Side-chain swaps in a minibinder against a UmuC domain-containing protein

The target is a bacterial UmuC domain-containing protein.

Target sequence: MDNTQKYAVIDLKSFYASVECILRKLDPLNTNLVVADESRTEKTICLAVSPALRSYNISGRLRLFELIQKVKTINYERLKIAKYFSAKSYNHLELINNPNLELDYIVAKPRMSTYIDYSSKISVFI

Starting binder sequence: HLSDSTEERLRRLAMRAFRLTFRVAKQAFPGMSDKEAKALARRILGDPDFMNDFLEYYEKERRRRQ

The two are predicted to dock like this:
């Protein structure tokens, strides 16, 4: 399988999450962020998951409650090694370099009008 | 208000996303005109449910052909 095609699919599935990272002045490649409307039920579907968060085997059409459970499982395993957590972090680079950080993530509310505005502006010129 | 550098980063991200989506659409439907592929790409990027369904189809088709 062509790795370029795999990266293209991952980039597209992460588009909304990358927008939200940039709006927050955060690194889209190393920030754990999910786009989902948490004010709805936890059954709501995550519209996008950042590349950093996907590196923890979080992918596909994932509901928010599934993400919550996966993160709990990851932190359970991390805690077994670290014995304690000193803080939380949504920064993937910090997490891989400090086992005493609890894996956390940002939940960004969807801004579909913003995402469409940027994609529409570009499509007119291409 | 967004800074000029933030606007430029968003513009580059959107350009990259659209170019990738257009390429994927043309690969999935090689006989599609550029106008049709642009319209499909706009729909994919603007509709997260449609995007997921299309990308699942695309991945399965690419595997089947190989």
């Amino acid at each position: 399988m062509d790795n370029t095609q795999k990266y293209a699919v991952i980039d597209l599935k992460s588009f909304y999450a990358s927008v939200e990272c940039i709006l927050r002045k955060l690194d889209p490649l190393n920030t754990n962020l999910v786009v989902a409307d948490e004010s709805r039920t936890e059954k709501t579907i995550c519209l996008a998951v950042s590349p950093a968060l996907r590196s923890y085997n979080i992918s596909g059409r994932l509901r928010l409650f599934e993400l919550i459970q996966k993160v709990k499982t990851i932190n359970y395993e991390r805690l077994k090694i670290a014995k304690y957590f000193s803080a939380k972090s949504y920064n993937h680079l910090e997490l891989i370099n400090n086992p005493n950080l609890e894996l956390d993530y940002i939940v960004a509310k969807p801004r579909m009008s913003t995402y469409i505005d940027y994609s529409s502006k570009i499509s007119v010129f291409i | 208000h967004l800074s000029d550098s933030t606007e430029e980063r968003l513009r580059r991200l959107a350009m990259r996303a659209f170019r990738l989506t257009f390429r994927v659409a043309k690969q999935a439907f090689p006989g599609m005109s550029d106008k049709e592929a642009k319209a499909l790409a706009r729909r994919i990027l603007g509709d997260p449910d449609f995007m997921n369904d299309f990308l699942e189809y695309y991945e399965k088709e690419r595997r089947r052909r190989q």

All structures and effects on binding here are computed predictions, plausible but not measured.

How does D49Y, in the binder's third helix, compare with the starting design?

Result: The mutant ranks far better and becomes the running best. Asp49 has no stable partner, whereas Tyr49 hydrogen-bonds to target Arg40 and rests against target Leu47. Tyrosine probably suits this spot because it offers longer reach, a nonpolar ring and a polar tip.

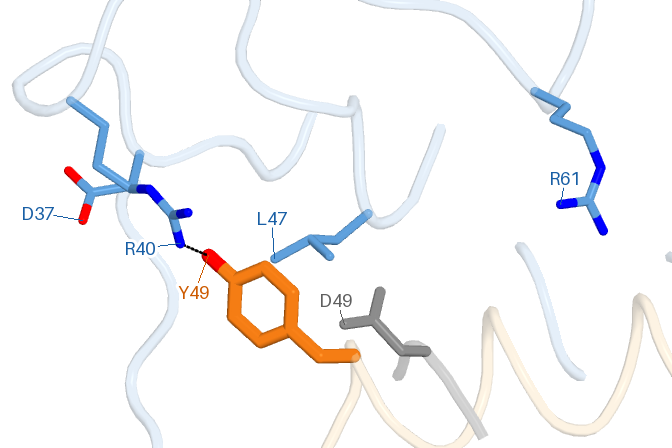
D49Y, with the old side chain in gray, the new one in orange, and target Asp37, Arg40, Leu47 and Arg61 in blue. Dashes in these pictures mark polar contacts in a single prediction; the text follows the consensus of the predictions, so the two can differ.

What does L2F+G46Y do, changing the binder's N-terminal loop and second helix?

Result: Predicted affinity decreases, and neither swap is kept. Tyr46 lies against target Met112 and Ile116, which glycine only grazes, but Phe2 loses the contact Leu2 makes with target Leu23. Either swap could be responsible.

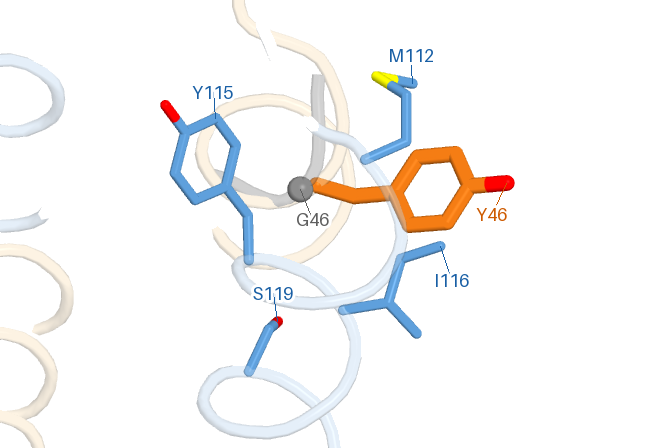
G46Y beside target Met112, Tyr115, Ile116 and Ser119.

How does L45Y, in the second helix, fare?

Result: It ranks lower, so Leu45 stays. Both residues touch target Phe15 and Ser119 and make a backbone hydrogen bond to target Tyr16. These unchanged contacts do not explain the drop, though the ring may be too bulky here.

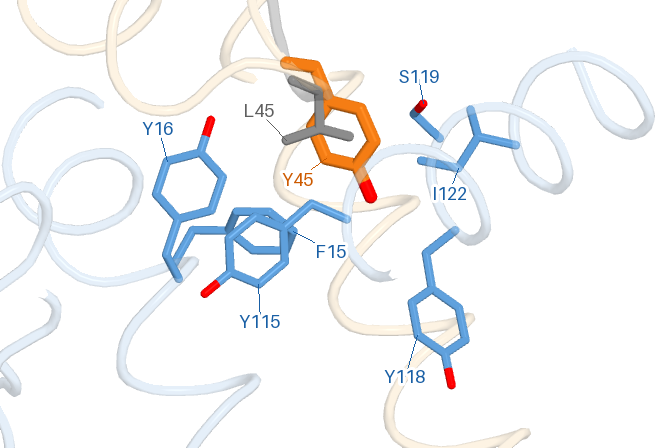
L45Y with target Phe15, Tyr16, Tyr118 and Ser119.

What is the effect of T6E in the first helix?

Result: The swap is predicted to be neutral and is not kept. Thr6 only brushes target Ile22 and Lys25, while Glu6 forms a salt bridge with that lysine. The new attraction may do little more than repay the cost of taking water from both charges.

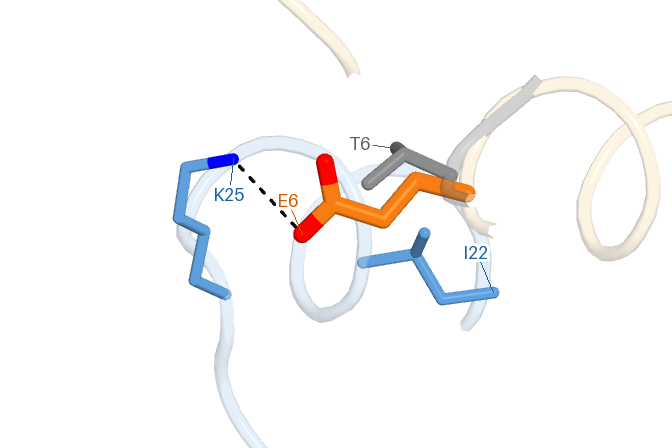
T6E near target Ile22 and Lys25.

Where does E59Y, in the third helix, rank?

Result: It is about level with the running best, which stands. Glu59 forms salt bridges with target Lys13 and Arg61, and Tyr59 instead leans on Arg61. Binder Asn52 picks up a hydrogen bond to target Lys13, which may offset part of the loss.

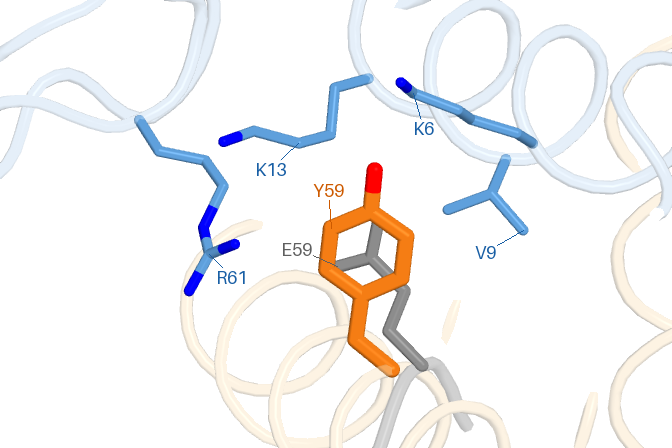
E59Y with target Lys6, Val9, Lys13 and Arg61.

What happens with P48I+R62Q, both in the third helix?

Result: The pair ranks worse and is set aside. Ile48 retains proline's contacts with target Tyr16, Leu47 and Tyr115 but trades Met112 for Val35. Gln62 meets target Met1, where Arg62 only skims target Gln5. Proline's compact ring may fit better, but neither swap is tested alone.

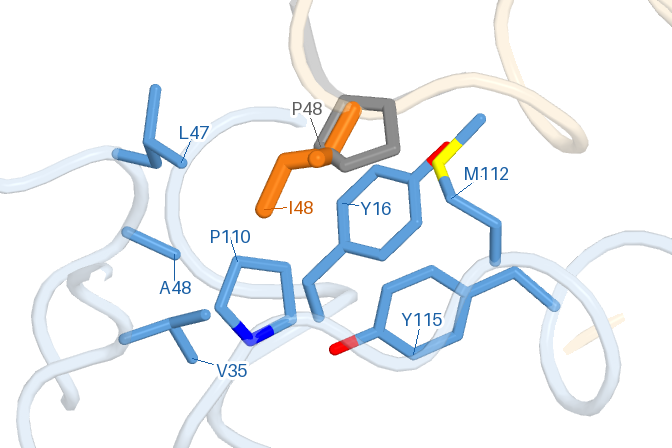
P48I among target Tyr16, Val35, Leu47, Met112 and Tyr115.

How does E56D+R62M, also in the third helix, compare?

Result: Predicted affinity increases, making this mutant the running best. The shorter Asp56 forms a salt bridge with target Arg61, which Glu56 hardly engages. Met62 settles against target Met1 and Gln5, replacing arginine's glancing touch. Better charge placement and added nonpolar contact could both contribute.

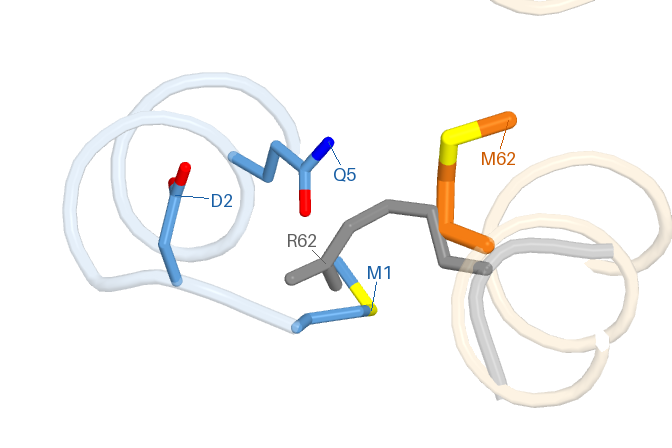
R62M beside target Met1, Asp2 and Gln5.

What does E59N do, between those two positions?

Result: The ranking hardly moves, and Glu59 stays. Asn59 still touches target Met1 but gives up target Val9 and a salt bridge with target Arg61. Binder Met62 also loses its contacts, while binder Lys38 gains a hydrogen bond to the backbone of target Ile126. As with E59Y, the charge at position 59 appears dispensable.

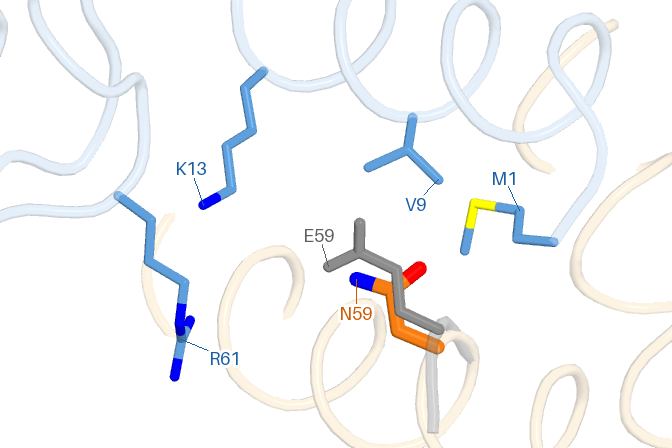
E59N with target Met1, Val9, Lys13 and Arg61.

How does M62D, late in the third helix, fare?

Result: It is predicted to be deleterious, so Met62 remains. Asp62 keeps contact with target Met1 but not Gln5, and binder Tyr58 and Arg63 lose contacts with the same stretch. A short, charged side chain probably covers this surface less well than flexible methionine.

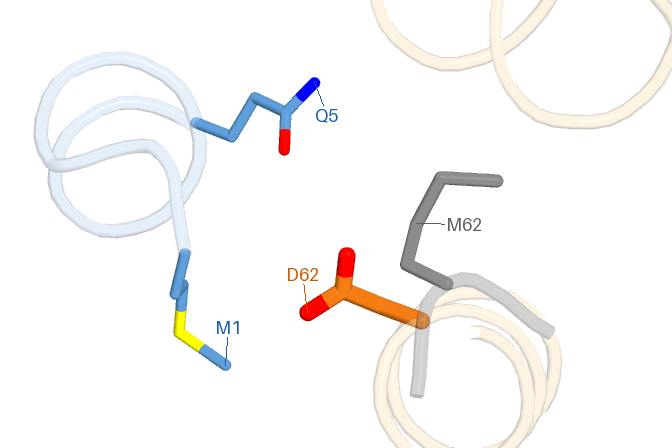
M62D next to target Met1 and Gln5.

What follows from L10A+L20Q in the first helix?

Result: This mutant ranks lower and is dropped. Leu10 spans target Val19, Ile22, Leu23 and Tyr118, of which Ala10 reaches only the tyrosine. Gln20 retains target Ala8 and Leu12 but loses Asp11. Uncovering the hydrophobic patch at position 10 is a likely cost, although the polar glutamine may matter too.

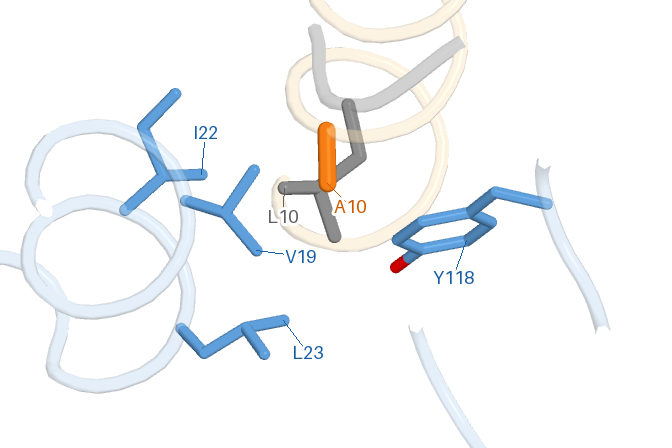
L10A facing target Val19, Ile22, Leu23 and Tyr118.

Where does F18V+P48Y, in the first and third helices, rank?

Result: It ranks worse, leaving the running best unchanged. Val18 keeps target Ile126 but exchanges target Ile122 for Ser119. Tyr48 adds hydrogen bonds to the backbone of target Cys46 and Leu47, yet loses proline's contacts with target Met112 and Tyr115. The new bonds may not repay the nonpolar contacts lost at the two sites.

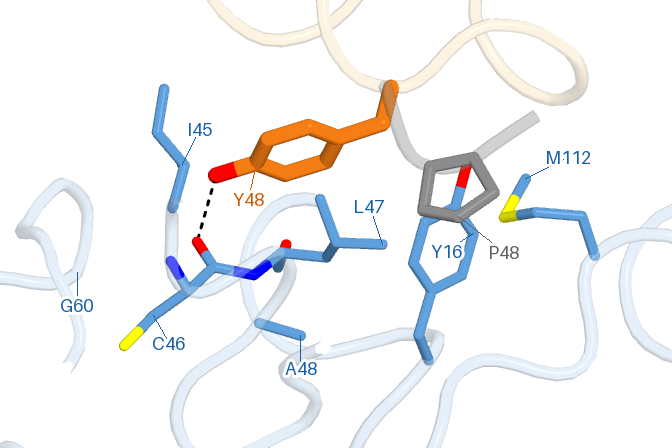
P48Y with target Tyr16, Ile45, Cys46, Leu47 and Met112.

What is the effect of A17L in the first helix?

Result: Predicted affinity decreases sharply, and Ala17 stays. Alanine touches only target Phe15, while leucine also reaches target Asp11 and Leu12. The likeliest reading is crowding: where two helices approach closely, a larger side chain can touch more residues and still fit less well.

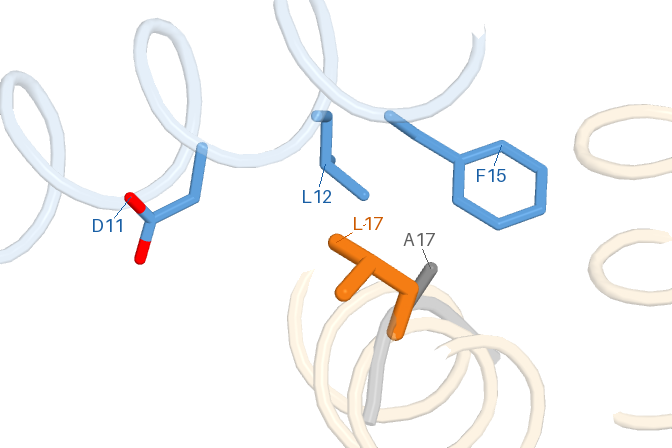
A17L facing target Asp11, Leu12 and Phe15.

How does R16H+L45W, in the first and second helices, compare?

Result: The mutant ranks far lower and is discarded. His16, shorter and mostly uncharged, loses arginine's salt bridge with target Asp11. Trp45 adds target Tyr118 and Ser119 to leucine's contacts, but binder Ile44 loses its backbone hydrogen bond to target Tyr16. The missing charge and the extra bulk are both plausible causes.

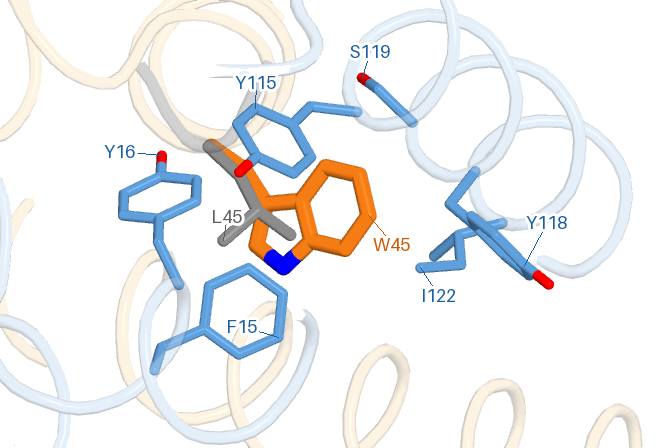
L45W among target Phe15, Tyr16, Tyr118 and Ser119.

What happens with L45Y+N52I, in the second and third helices?

Result: The combination is predicted to be deleterious and is not kept. Tyr45 adds contacts with target Ser119 and Ile122. Ile52 still touches target Leu47, but it cannot make asparagine's hydrogen bond to that residue's backbone and also loses target Ile45. Since L45Y alone ranks lower in an earlier mutant, the share due to N52I is unclear.

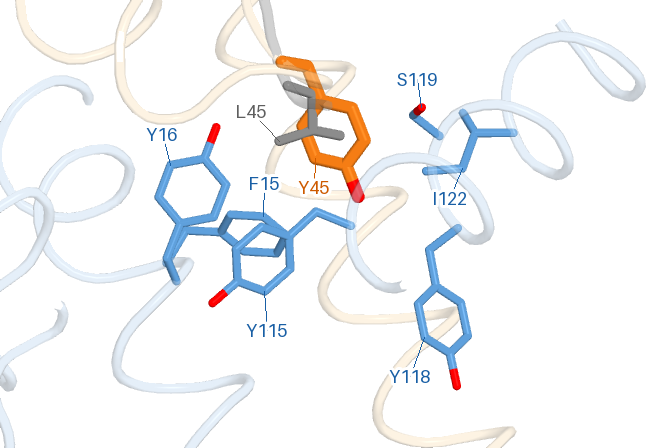
L45Y beside target Phe15, Tyr16, Ser119 and Ile122.

What does R42Y+G46H do in the second helix?

Result: It ranks worse, and the running best holds. Tyr42 preserves arginine's contacts with target Ser119 and Ser123 and hydrogen-bonds to target Ser120. His46 bonds to the backbone of target Ile116, which glycine only grazes. Elsewhere, binder Glu7 loses its hold on target Tyr118, so the two rings may shift how the binder sits.

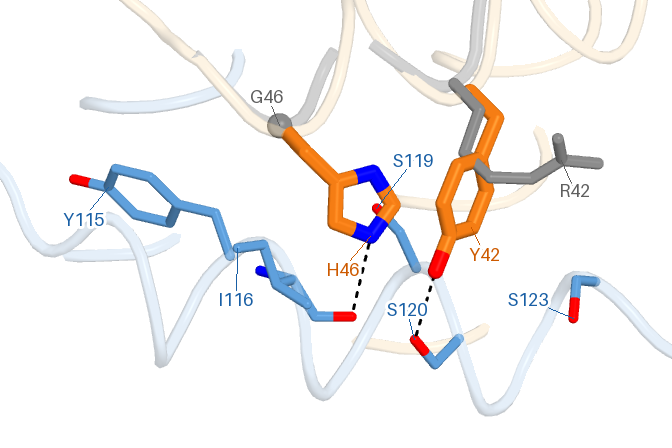
R42Y+G46H with target Ile116, Ser119, Ser120 and Ser123.

How does L55A+R63F, in the third helix, fare?

Result: Predicted affinity decreases greatly, and both swaps are dropped. Leu55 nestles against target Leu12 and Lys13, whereas Ala55 scarcely reaches the target. Phe63 loses arginine's contact with target Met1 and finds no lasting replacement. A gap at position 55 is a plausible cause, though the pair does not isolate it.

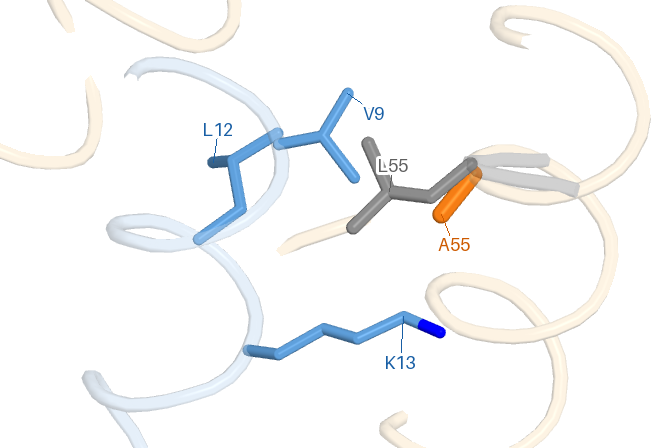
L55A near target Val9, Leu12 and Lys13.

Where does L45F+L55V, in the second and third helices, rank?

Result: It ranks far worse, so both leucines stay. Phe45 adds target Tyr118, Ser119 and Ile122 to its contacts, while Val55 keeps target Lys13 but trades Leu12 for Val9. A ring at 45 and a shorter side chain at 55 each recur in lower-ranked mutants, and either may be costly here.

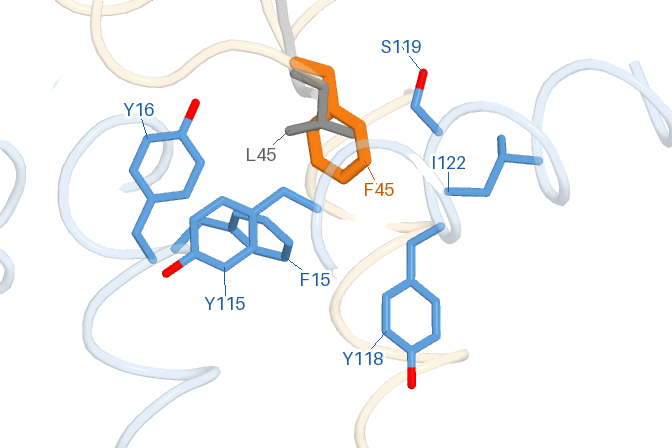
L45F with target Phe15, Tyr16, Tyr118, Ser119 and Ile122.

What is the effect of L10I in the first helix?

Result: Predicted affinity is essentially unchanged, and Leu10 is retained. Isoleucine covers the same target residues, Val19, Ile22, Leu23 and Tyr118. This patch seems to accept either branching pattern in a hydrophobic side chain of this size.

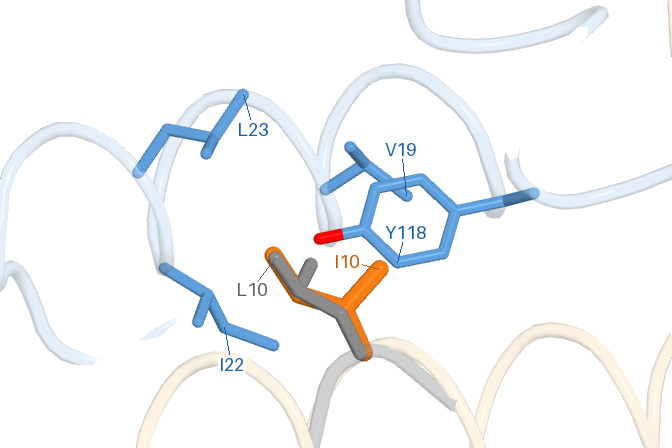
L10I facing target Val19, Ile22, Leu23 and Tyr118.

How does I44A+L45T, in the second helix, compare?

Result: The pair is predicted to be beneficial and becomes the running best. Both positions keep their backbone hydrogen bonds to target Tyr16. Thr45 still touches target Phe15, and its backbone gains a bond to target Tyr118. Binder Gly46 and Asp47 add backbone bonds to target Tyr16, although binder Glu7 lets go of target Tyr118. Smaller side chains may let the backbone settle closer, but neither swap can be credited alone.

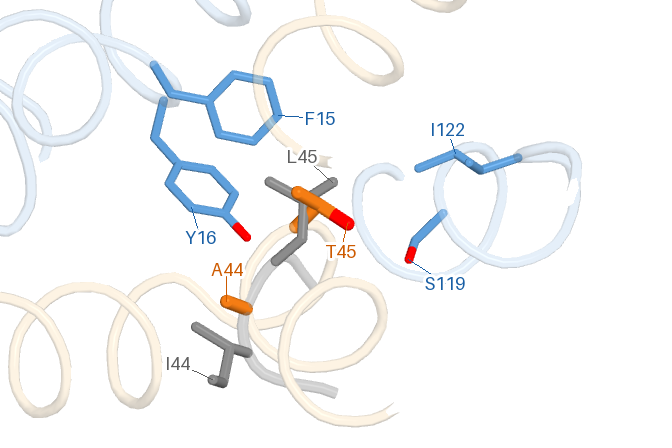
I44A+L45T with target Phe15, Tyr16, Ser119 and Ile122.

The best design overall carries I44A+L45T+D49Y+E56D+R62M. It ranks far higher than the start, and its interface is predicted with confidence.

Final binder sequence: HLSDSTEERLRRLAMRAFRLTFRVAKQAFPGMSDKEAKALARRATGDPYFMNDFLDYYEKEMRRRQ

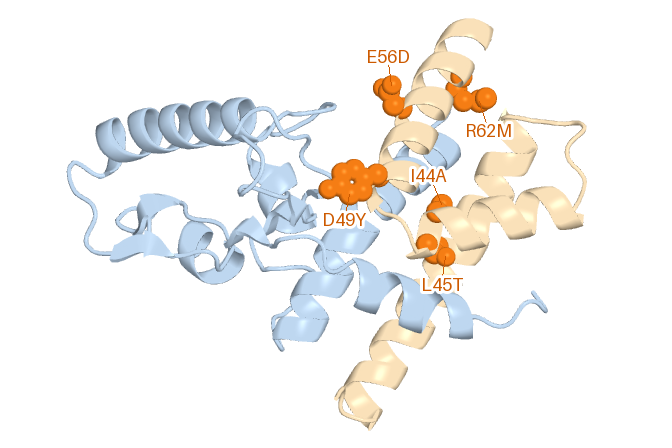
The whole final complex, with the target in pale blue, the binder in pale orange and the side chains that differ from the start as orange spheres.

Against this target, the predictions favor a hydrophobic first-helix face, with binder Leu10, Leu13, Ala14, Ala17 and Phe18 covering target Phe15, Val19, Ile22 and Ile122. Position 10 accepts leucine or isoleucine, while position 17 strongly prefers alanine to leucine. In the second helix, they favor small residues at 44 and 45 together, with the nearby backbone hydrogen-bonding to target Tyr16 and Tyr118.

In the third helix, the clearest predicted gain comes from Tyr49, which reaches target Arg40 and Leu47. Asp56 facing target Arg61 and Met62 beside target Met1 are favored as a pair. Keeping binder Arg16, Pro48 and Leu55 also looks preferable, though that evidence comes only from double mutants. A salt bridge from position 6 or 59 makes little predicted difference.

The predictions argue against bulk at 17, aromatic rings at 45, aspartate at 62 and, less certainly, rings at 46 or shorter side chains at 10 and 55. Throughout, they favor side chains sized to the available space over ones that merely touch more of the target.